Biochemist: The target is primosomal replication protein N: MEENTITLSGTILEIEEPRFAPAGMPHQRFLLEHRSRQVEAGNPRIVQVKLLVEIRGELVRSAQRQVVVGQRVRVRGFLDRAGYSRSEYQDGTTGRTVLHAQMIETSP

The starting nanobody, numbered sequentially along its chain, is: QVQLQESGGGLVQAGGSLRLSCAVSGISIIDARTYWYRQAPGKQRELVAIIGFFGKAGYADSAKGRFTISRDNTKNTVYLQMDNLKPEDTAVYYCNADYDSTNYWGQGTQVTVSS

In silico complex, binder last:
């Protein structure tokens, strides 16, 4: 079985208003900015990435206190591609990797 | 390679309208925050409008009620509709895309509003 578990912390930059699927399940996306110093092959480097995070179902409600612009959070979940097909983008346009959140907590 | 190309500028009489376009290649505009700035001669470059990552528009006070930022994801293009133009709107207009912590700029398009 392939593993797909990602933990990422950062600051929330933008939040989409919650939306509802036809069956009524809520979903919400936000943009998480991560910045850290890492060591790669013995060399220090500064990394920064803005990753789209998606929340579905009860987590939309239960994480309301944490999902606030400017809030630092730690997100654990799994990676997938955005829900829309990449077939609309043929020339060098790439689909976006999304972190599907399973847990969100405040980060120090 | 990321490129931004503005178009739609020109000469217009006060009270008129123009629609600026920013055609983007190399990245998808749905993955970026996109801005329109302008710079008049002898002045600092100033923000005019923003369309955020999730499509929410924002405007500087000078543009509210007259300008509308929008995007067409299928054409990978951002627009600035400018209505009721005034001589003080005369400037070079620039689009800017903030993608993955990198800012990309176009070359600008001249807008001139005559009285």
């Amino acid at each position: 079985m392939e593993e797909n578990t990602i933990t990422l912390s950062g600051t929330i930059l933008e939040i989409e208003e919650p939306r509802f699927a036809p069956a009524g399940m809520p979903h919400q996306r936000f943009l998480l900015e991560h910045r850290s110093r890492q060591v790669e092959a013995g060399n220090p480097r500064i990394v920064q990435v803005k990753l789209l995070v998606e929340i579905r179902g009860e987590l939309v409600r239960s994480a309301q206190r944490q999902v606030v612009v400017g809030q630092r959070v730690r997100v654990r979940g799994f990676l997938d591609r955005a829900g829309y097909s990449r077939s609309e983008y043929q020339d060098g346009t790439t689909g976006r990797t999304v972190l599907h959140a399973q847990m969100i907590e405040t980060s120090p | 390679q990321v490129q931004l190309q503005e178009s739609g500028g020109g000469l217009v009489q006060a009270g008129g309208s123009l629609r600026l376009s920013c055609a983007v290649s190399g990245i998808s505009i749905i993955d970026a925050r996109t801005y329109w700035y302008r710079q008049a001669p002898g002045k600092q470059r100033e923000l005019v409008a923003i369309i955020g990552f999730f499509g929410k528009a924002g405007y500087a006070d000078s543009a509210k009620g007259r300008f509308t930022i929008s995007r067409d994801n299928t054409k990978n293009t951002v627009y600035l509709q400018m209505d009721n133009l005034k001589p003080e709107d005369t400037a070079v207009y620039y689009c800017n895309a903030d993608y993955d912590s990198t800012n990309y700029w176009g070359q600008g398009t001249q807008v001139t509003v005559s009285s």

Structural biologist: Every structure and effect on binding here is a computational prediction, not a measurement.

Biochemist: True or false: changing the binder's I to D at position 30 and R to K at position 33 would improve binding.

Structural biologist: False, it is predicted to underperform. Binder I30 rests against target Y89, and R33 forms a salt bridge with target E14. The variant cannot be placed reliably. Aspartate sacrifices a hydrophobic contact and lysine offers fewer hydrogen bonds than arginine, so either could be responsible.

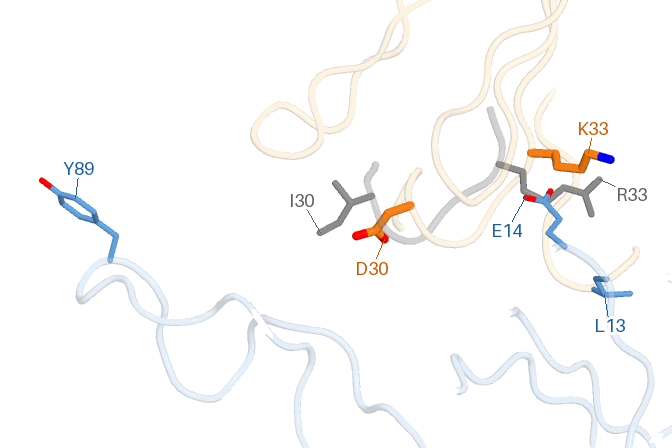
Binder I to D at position 30 and R to K at position 33, old side chains gray and new orange, with target E14 and Y89 blue. These views use one predicted model apiece and draw its polar contacts as dashes; the discussion ignores those that don't recur across predictions.

Biochemist: Is D to E at position 31 with F to Y at position 54 predicted to bind better?

Structural biologist: No, far worse, with no dependable pose. Binder D31 pairs with target R96, while F54 nestles among target E14, I15, E16, R29, F30 and L52. An added hydroxyl might fit that pocket poorly, or the longer acid might upset the pairing.

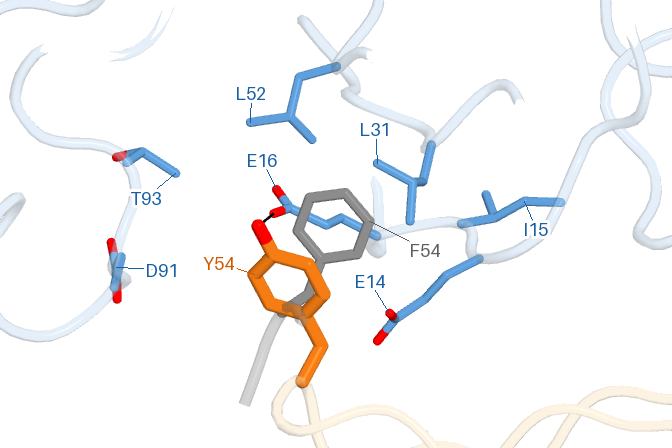
Binder F to Y at position 54, with target E14, I15, E16 and L52.

Biochemist: If we introduce I to S at position 30 and F to L at position 53, should we expect improvement?

Structural biologist: Yes, improvement is expected, and this becomes the working design. The pose shifts, and binder position 30 leaves target Y89 to graze D91. Binder L53 keeps the backbone hydrogen bond to target E14 but loses the ring's packing against L31, L52 and R96. These lost contacts don't explain the gain.

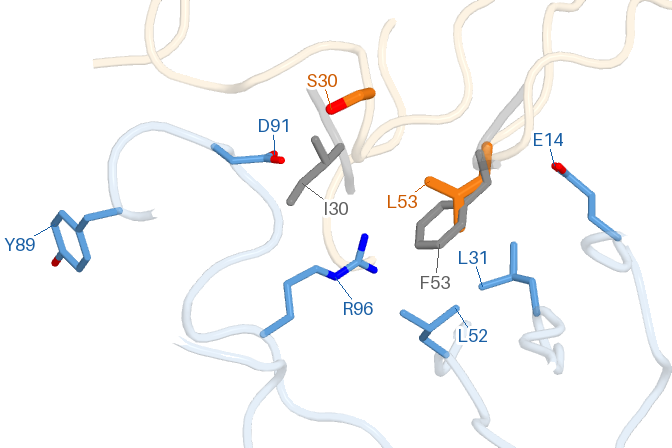
Binder I to S at position 30 and F to L at position 53, with target E14, L31, Y89 and D91.

Biochemist: Say we engineer G to K at position 52 and F to R at position 54. Gain, loss or no real change?

Structural biologist: A large predicted loss, and the placement becomes uncertain. Binder G52 only brushes target E14, but may leave little room for lysine. Arginine also puts a charge where the binder's F54 ring packs.

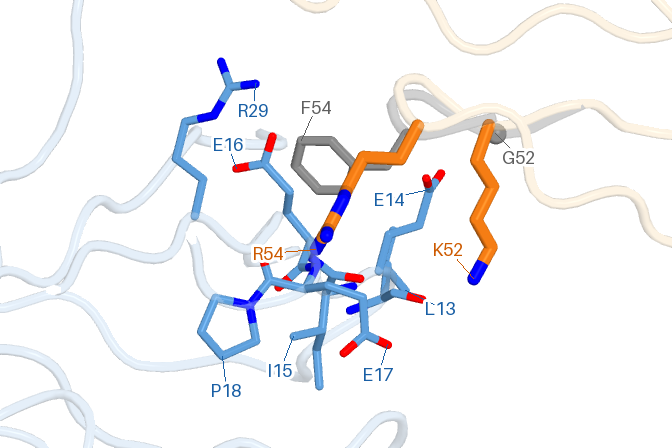
Binder G to K at position 52 and F to R at position 54, overlaid on the earlier pose, with target E14, E16 and R29.

Biochemist: What happens with L to F at position 53 and D to F at position 100?

Structural biologist: Predicted binding gets much weaker, with no trustworthy pose. Binder L53 bonds to target E14 through its backbone, and D100 has no steady partner. Phenylalanine fits position 53 in the starting design, so the contacts leave this unexplained.

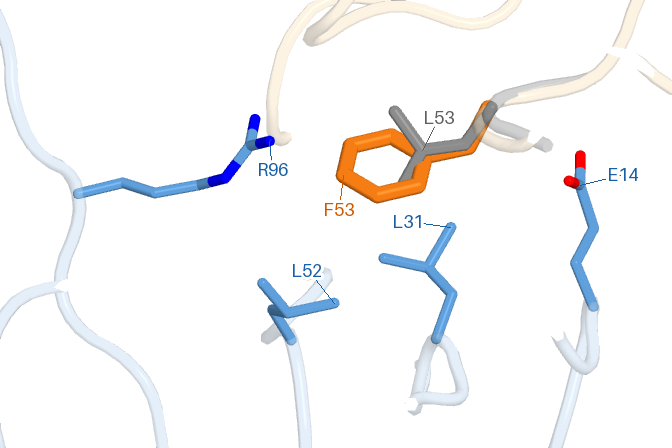
Binder L to F at position 53, with target E14, L31, L52 and R96.

Biochemist: Is S to H at position 28 with F to D at position 54 bad news?

Structural biologist: Yes, very bad news in the prediction, which finds no convincing pose. Binder S28 merely grazes target D91, whereas F54 packs extensively. Aspartate would remove that surface and could repel target E14 and E16, though histidine may contribute too.

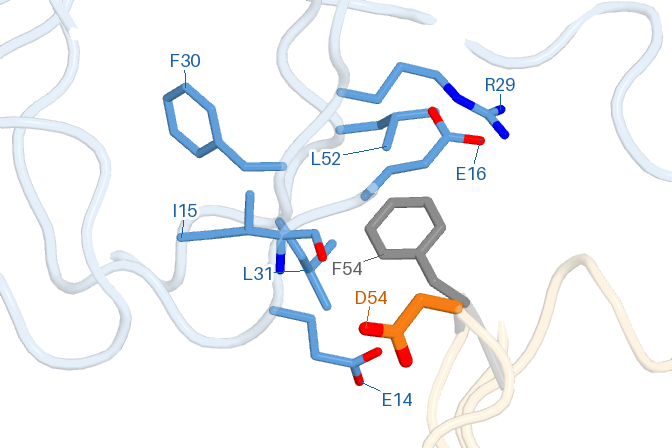
Binder F to D at position 54, overlaid on the earlier pose, with target E14, E16 and F30.

Biochemist: True or false: R to Q at position 33 with L to F at position 53 would outperform the working design.

Structural biologist: False, it is predicted to underperform. Binder Q33 hydrogen-bonds to target E14 and K50, and F53 regains packing against target L31, L52 and R96. Binder S101 trades its bond to target K50's backbone for contact with Q48. The additions may not repay losing that bond and the binder's R33 salt bridge.

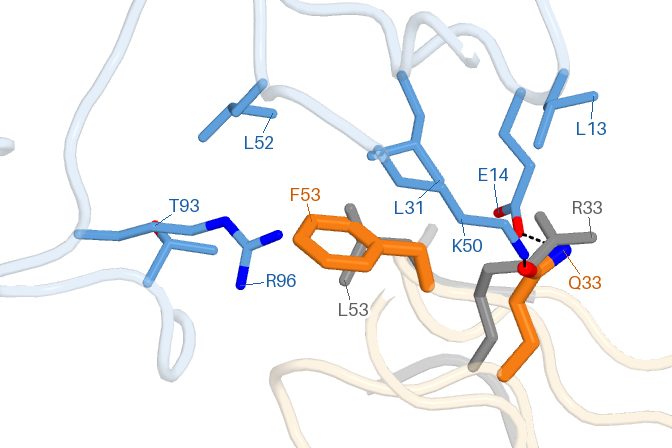
Binder R to Q at position 33 and L to F at position 53, with target E14, K50 and R96.

Biochemist: Is S to V at position 28 with L to A at position 53 predicted to bind better?

Structural biologist: No, comparably, so the working design stays. In a shifted pose, binder V28 meets target E88 instead of D91, and A53 retains the backbone bond to target E14, which needs no large side chain. Binder G26 and D31 gain polar links to target T94 and R29, respectively.

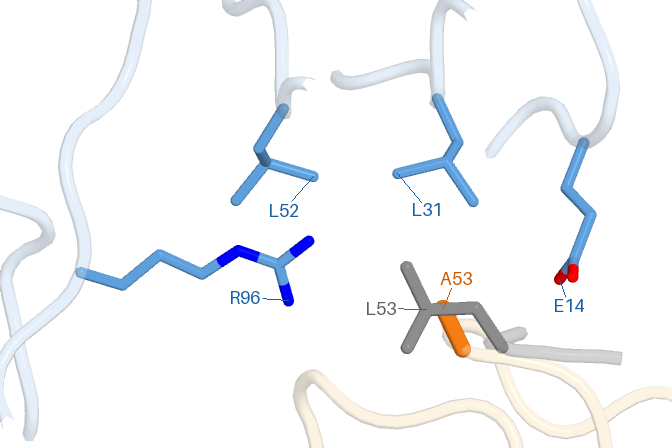
Binder L to A at position 53, with target E14, L31, L52 and R96.

Biochemist: If we introduce R to K at position 33 and Y to S at position 99, should we expect improvement?

Structural biologist: No, expect a steep decline, with no reliable placement. Binder Y99 has no consistent contact, while R33 pairs with target E14. Lysine's charge alone may not replace arginine's geometry, but this round doesn't isolate that change.

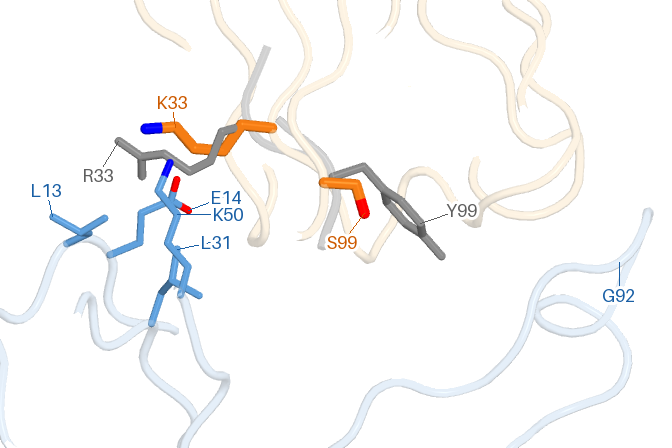
Binder R to K at position 33 and Y to S at position 99, with target E14, K50 and G92.

Biochemist: Say we engineer R to Y at position 33 and D to Y at position 98. Gain, loss or neither?

Structural biologist: A large computed loss, leaving the pose unresolved. Binder R33 and D98 form salt bridges with target E14 and K50, respectively. Neutral tyrosines can reproduce neither, which is a plausible cause.

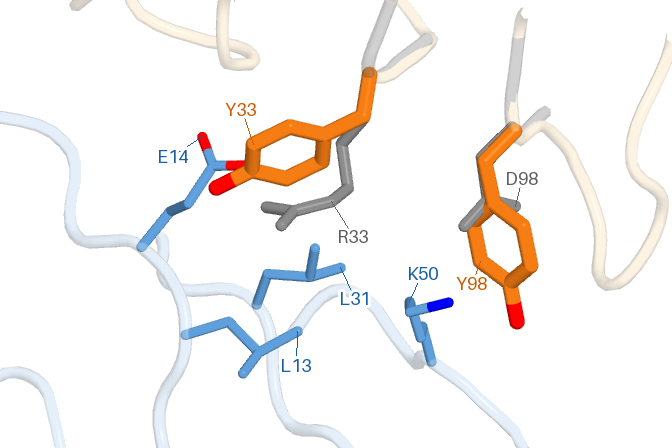
Binder R to Y at position 33 and D to Y at position 98, overlaid on the earlier pose, with target E14 and K50.

Biochemist: What happens with S to I at position 28 and S to G at position 30?

Structural biologist: Predicted binding is roughly unchanged, so neither is kept. Both binder serines skim target D91. After a pose shift, binder I28 lies against target E88, Y89 and T93, while G30 has no steady contact. Binder Y99 also bonds to target T94's backbone, yet there is no net benefit.

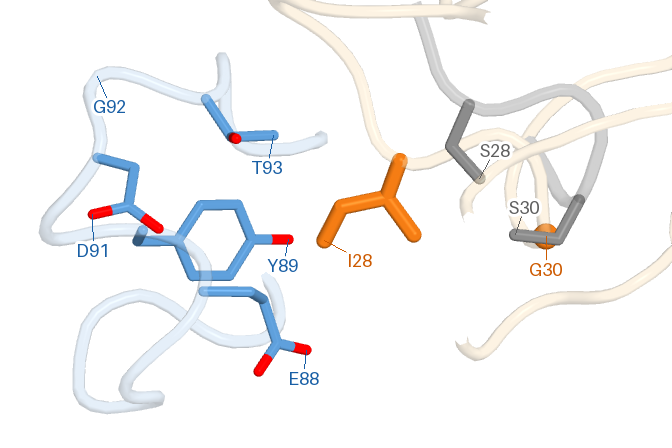
Binder S to I at position 28 and S to G at position 30, with target E88, Y89, D91 and T93.

Biochemist: Is F to Y at position 54 with S to L at position 101 bad news?

Structural biologist: Yes, predicted binding is far worse, and no clear pose emerges. Leucine lacks the hydroxyl with which binder S101 bonds to target K50's backbone, while tyrosine adds one to the closely packed ring at binder position 54. Either could hurt.

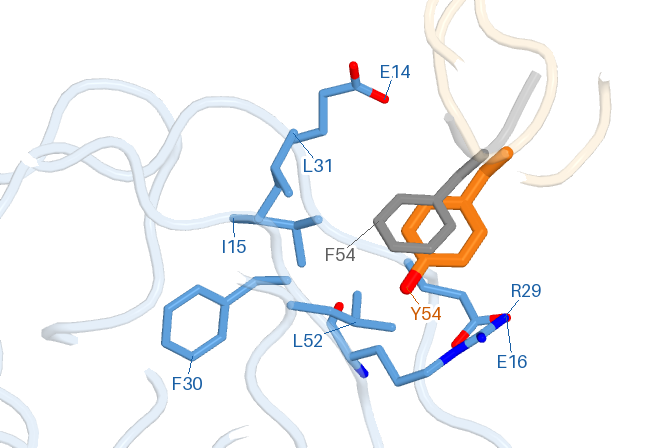
Binder F to Y at position 54, overlaid on the earlier pose, with target I15, R29, F30 and L52.

Biochemist: True or false: R to G at position 33 with L to M at position 53 would outperform the working design.

Structural biologist: False, it is predicted to fall far short, with its placement in doubt. Both binder positions engage target E14. Methionine could preserve the backbone bond, but glycine eliminates the salt bridge and may loosen the loop.

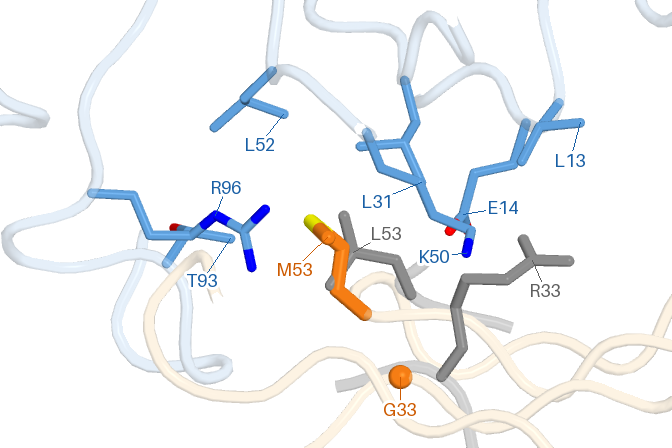
Binder R to G at position 33 and L to M at position 53, with target E14, L31 and K50.

Biochemist: Is I to V at position 29 with D to E at position 98 predicted to bind better?

Structural biologist: Yes, predicted better, and both enter the working design. Binder position 29 has no steady contact either way. Binder E98 keeps the salt bridge to target K50 and now also packs against it. Glutamate's extra reach may help, although valine could act indirectly.

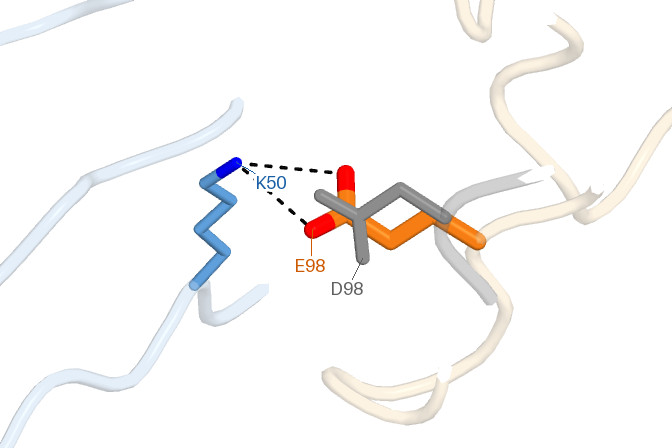
Binder D to E at position 98, with target K50.

Biochemist: If we introduce F to I at position 54 and S to I at position 101, should we expect improvement?

Structural biologist: No, expect a sharp decline, without a credible pose. Isoleucine is hydrophobic, but its branched shape may not replace binder F54's flat ring. At position 101, it cannot make serine's hydrogen bond to target K50's backbone.

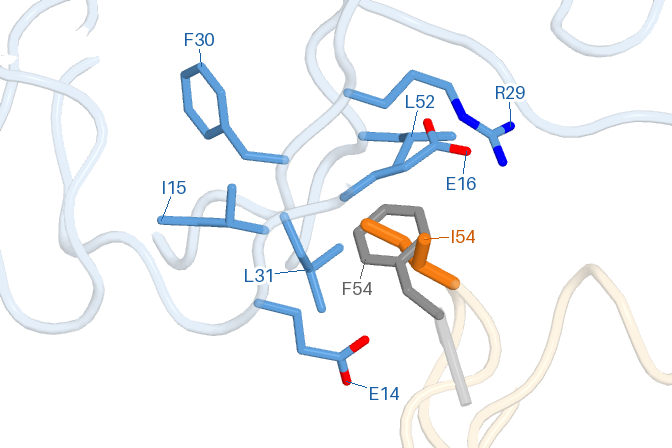
Binder F to I at position 54, with target I15, R29, F30 and L52.

Biochemist: Say we engineer D to F at position 31 and Y to F at position 99. Gain, loss or neither?

Structural biologist: A predicted gain, and both are carried forward. Binder F31 keeps the backbone bond to target R96 and adds packing against L52, A82, G83 and R96. Binder position 99 goes from grazing target T94 and R96 to lying against them and G95. Binder G26, L53 and D100 also gain contacts. Broader packing probably helps, though neither ring can take sole credit.

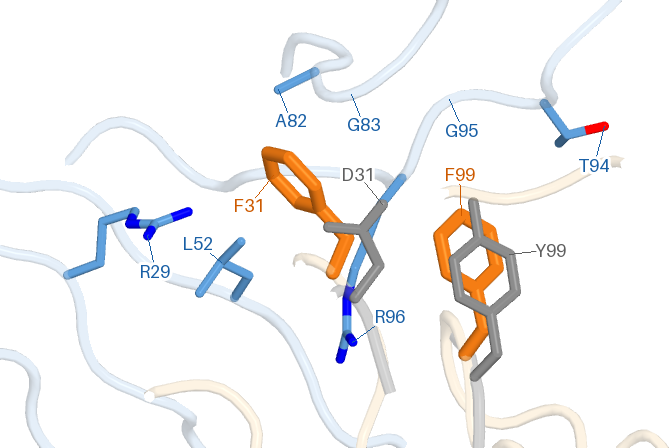
Binder D to F at position 31 and Y to F at position 99, with target L52, A82, T94 and R96.

Biochemist: What happens with F to D at position 31 and R to Y at position 33?

Structural biologist: Modelled binding gets much weaker, and the pose is uncertain. The likely costs are binder F31's packing around target L52 and A82, and binder R33's salt bridge to target E14.

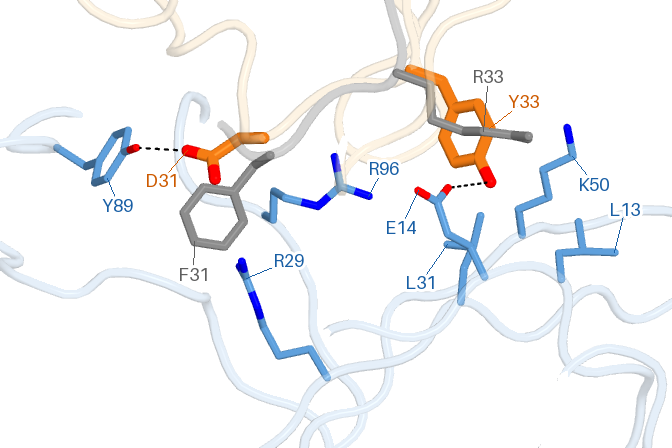
Binder F to D at position 31 and R to Y at position 33, with target E14, L31 and R96.

Biochemist: Is F to W at position 31 with E to N at position 98 bad news?

Structural biologist: Yes, a large drop is predicted. Binder W31 keeps phenylalanine's partners, but neutral N98 loses target K50, and binder L53 loses target L31. The missing salt bridge is a reasonable suspect, though tryptophan's bulk may matter too.

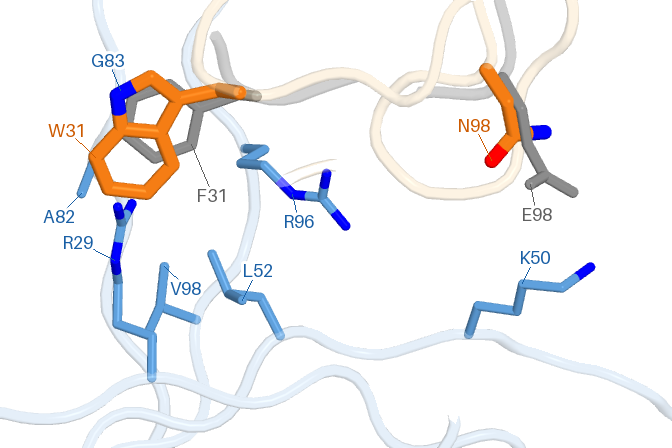
Binder F to W at position 31 and E to N at position 98, with target K50, L52 and R96.

Biochemist: True or false: D to Q at position 100 with S to L at position 101 would outperform the working design.

Structural biologist: False, it is predicted to do far worse. Binder D100 hydrogen-bonds to target T97's backbone and side chain, whereas Q100 retains only packing against target R96. Binder L101 touches target Q48 and K50 but gives up serine's contact with V49 and bond to K50's backbone. Binder E98 also stops packing against that lysine. The new contacts apparently cannot replace these losses.

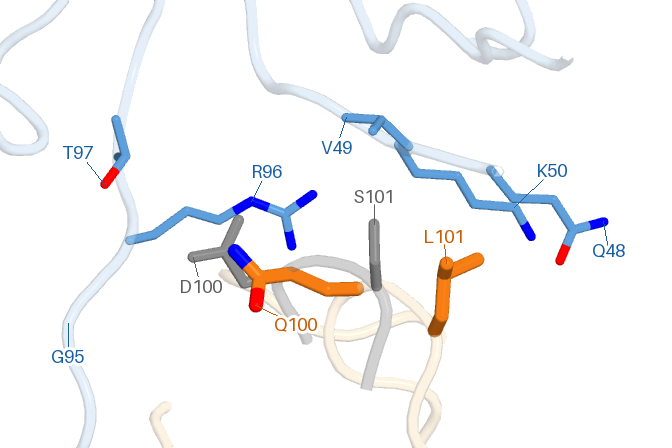
Binder D to Q at position 100 and S to L at position 101, with target Q48, K50, R96 and T97.

Biochemist: Which design comes out best overall?

Structural biologist: The one carrying V29, S30, F31, L53, E98 and F99. It has a confidently modelled interface and is predicted to bind far better than the start: QVQLQESGGGLVQAGGSLRLSCAVSGISVSFARTYWYRQAPGKQRELVAIIGLFGKAGYADSAKGRFTISRDNTKNTVYLQMDNLKPEDTAVYYCNAEFDSTNYWGQGTQVTVSS

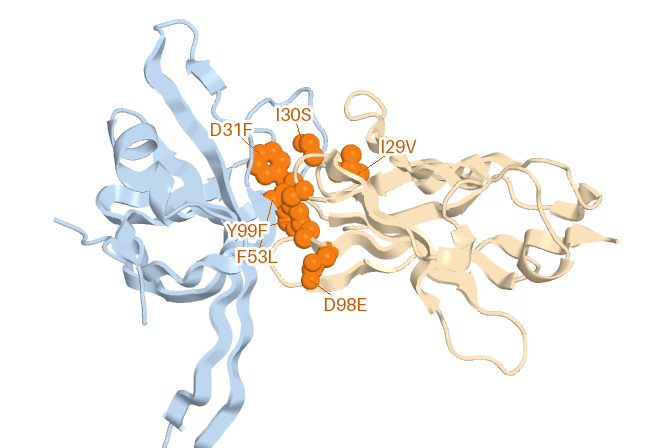
The final complex, target pale blue and binder pale orange, with side chains that differ from the start as orange spheres.

Biochemist: What does this target want from a binder?

Structural biologist: The predictions favor phenylalanines at binder position 54, among target residues 14 to 16, R29, F30 and L52; at 31, against target L52, A82, G83 and R96; and at 99, along target T94 to R96. They favor matched charges, with binder R33 facing target E14 and binder E98 facing target K50. Short polar side chains suit binder positions 100 and 101, which bond to the target's backbone at T97 and K50. Binder G26 and L53 hydrogen-bond through their own backbones, and positions 28, 30 and 53 tolerate some variety.

The predictions argue against replacing binder F54 or R33, even conservatively, neutralizing position 98, or putting bulky hydrophobic residues at 100 and 101. Since the changes come in pairs, each preference for a single position remains an inference.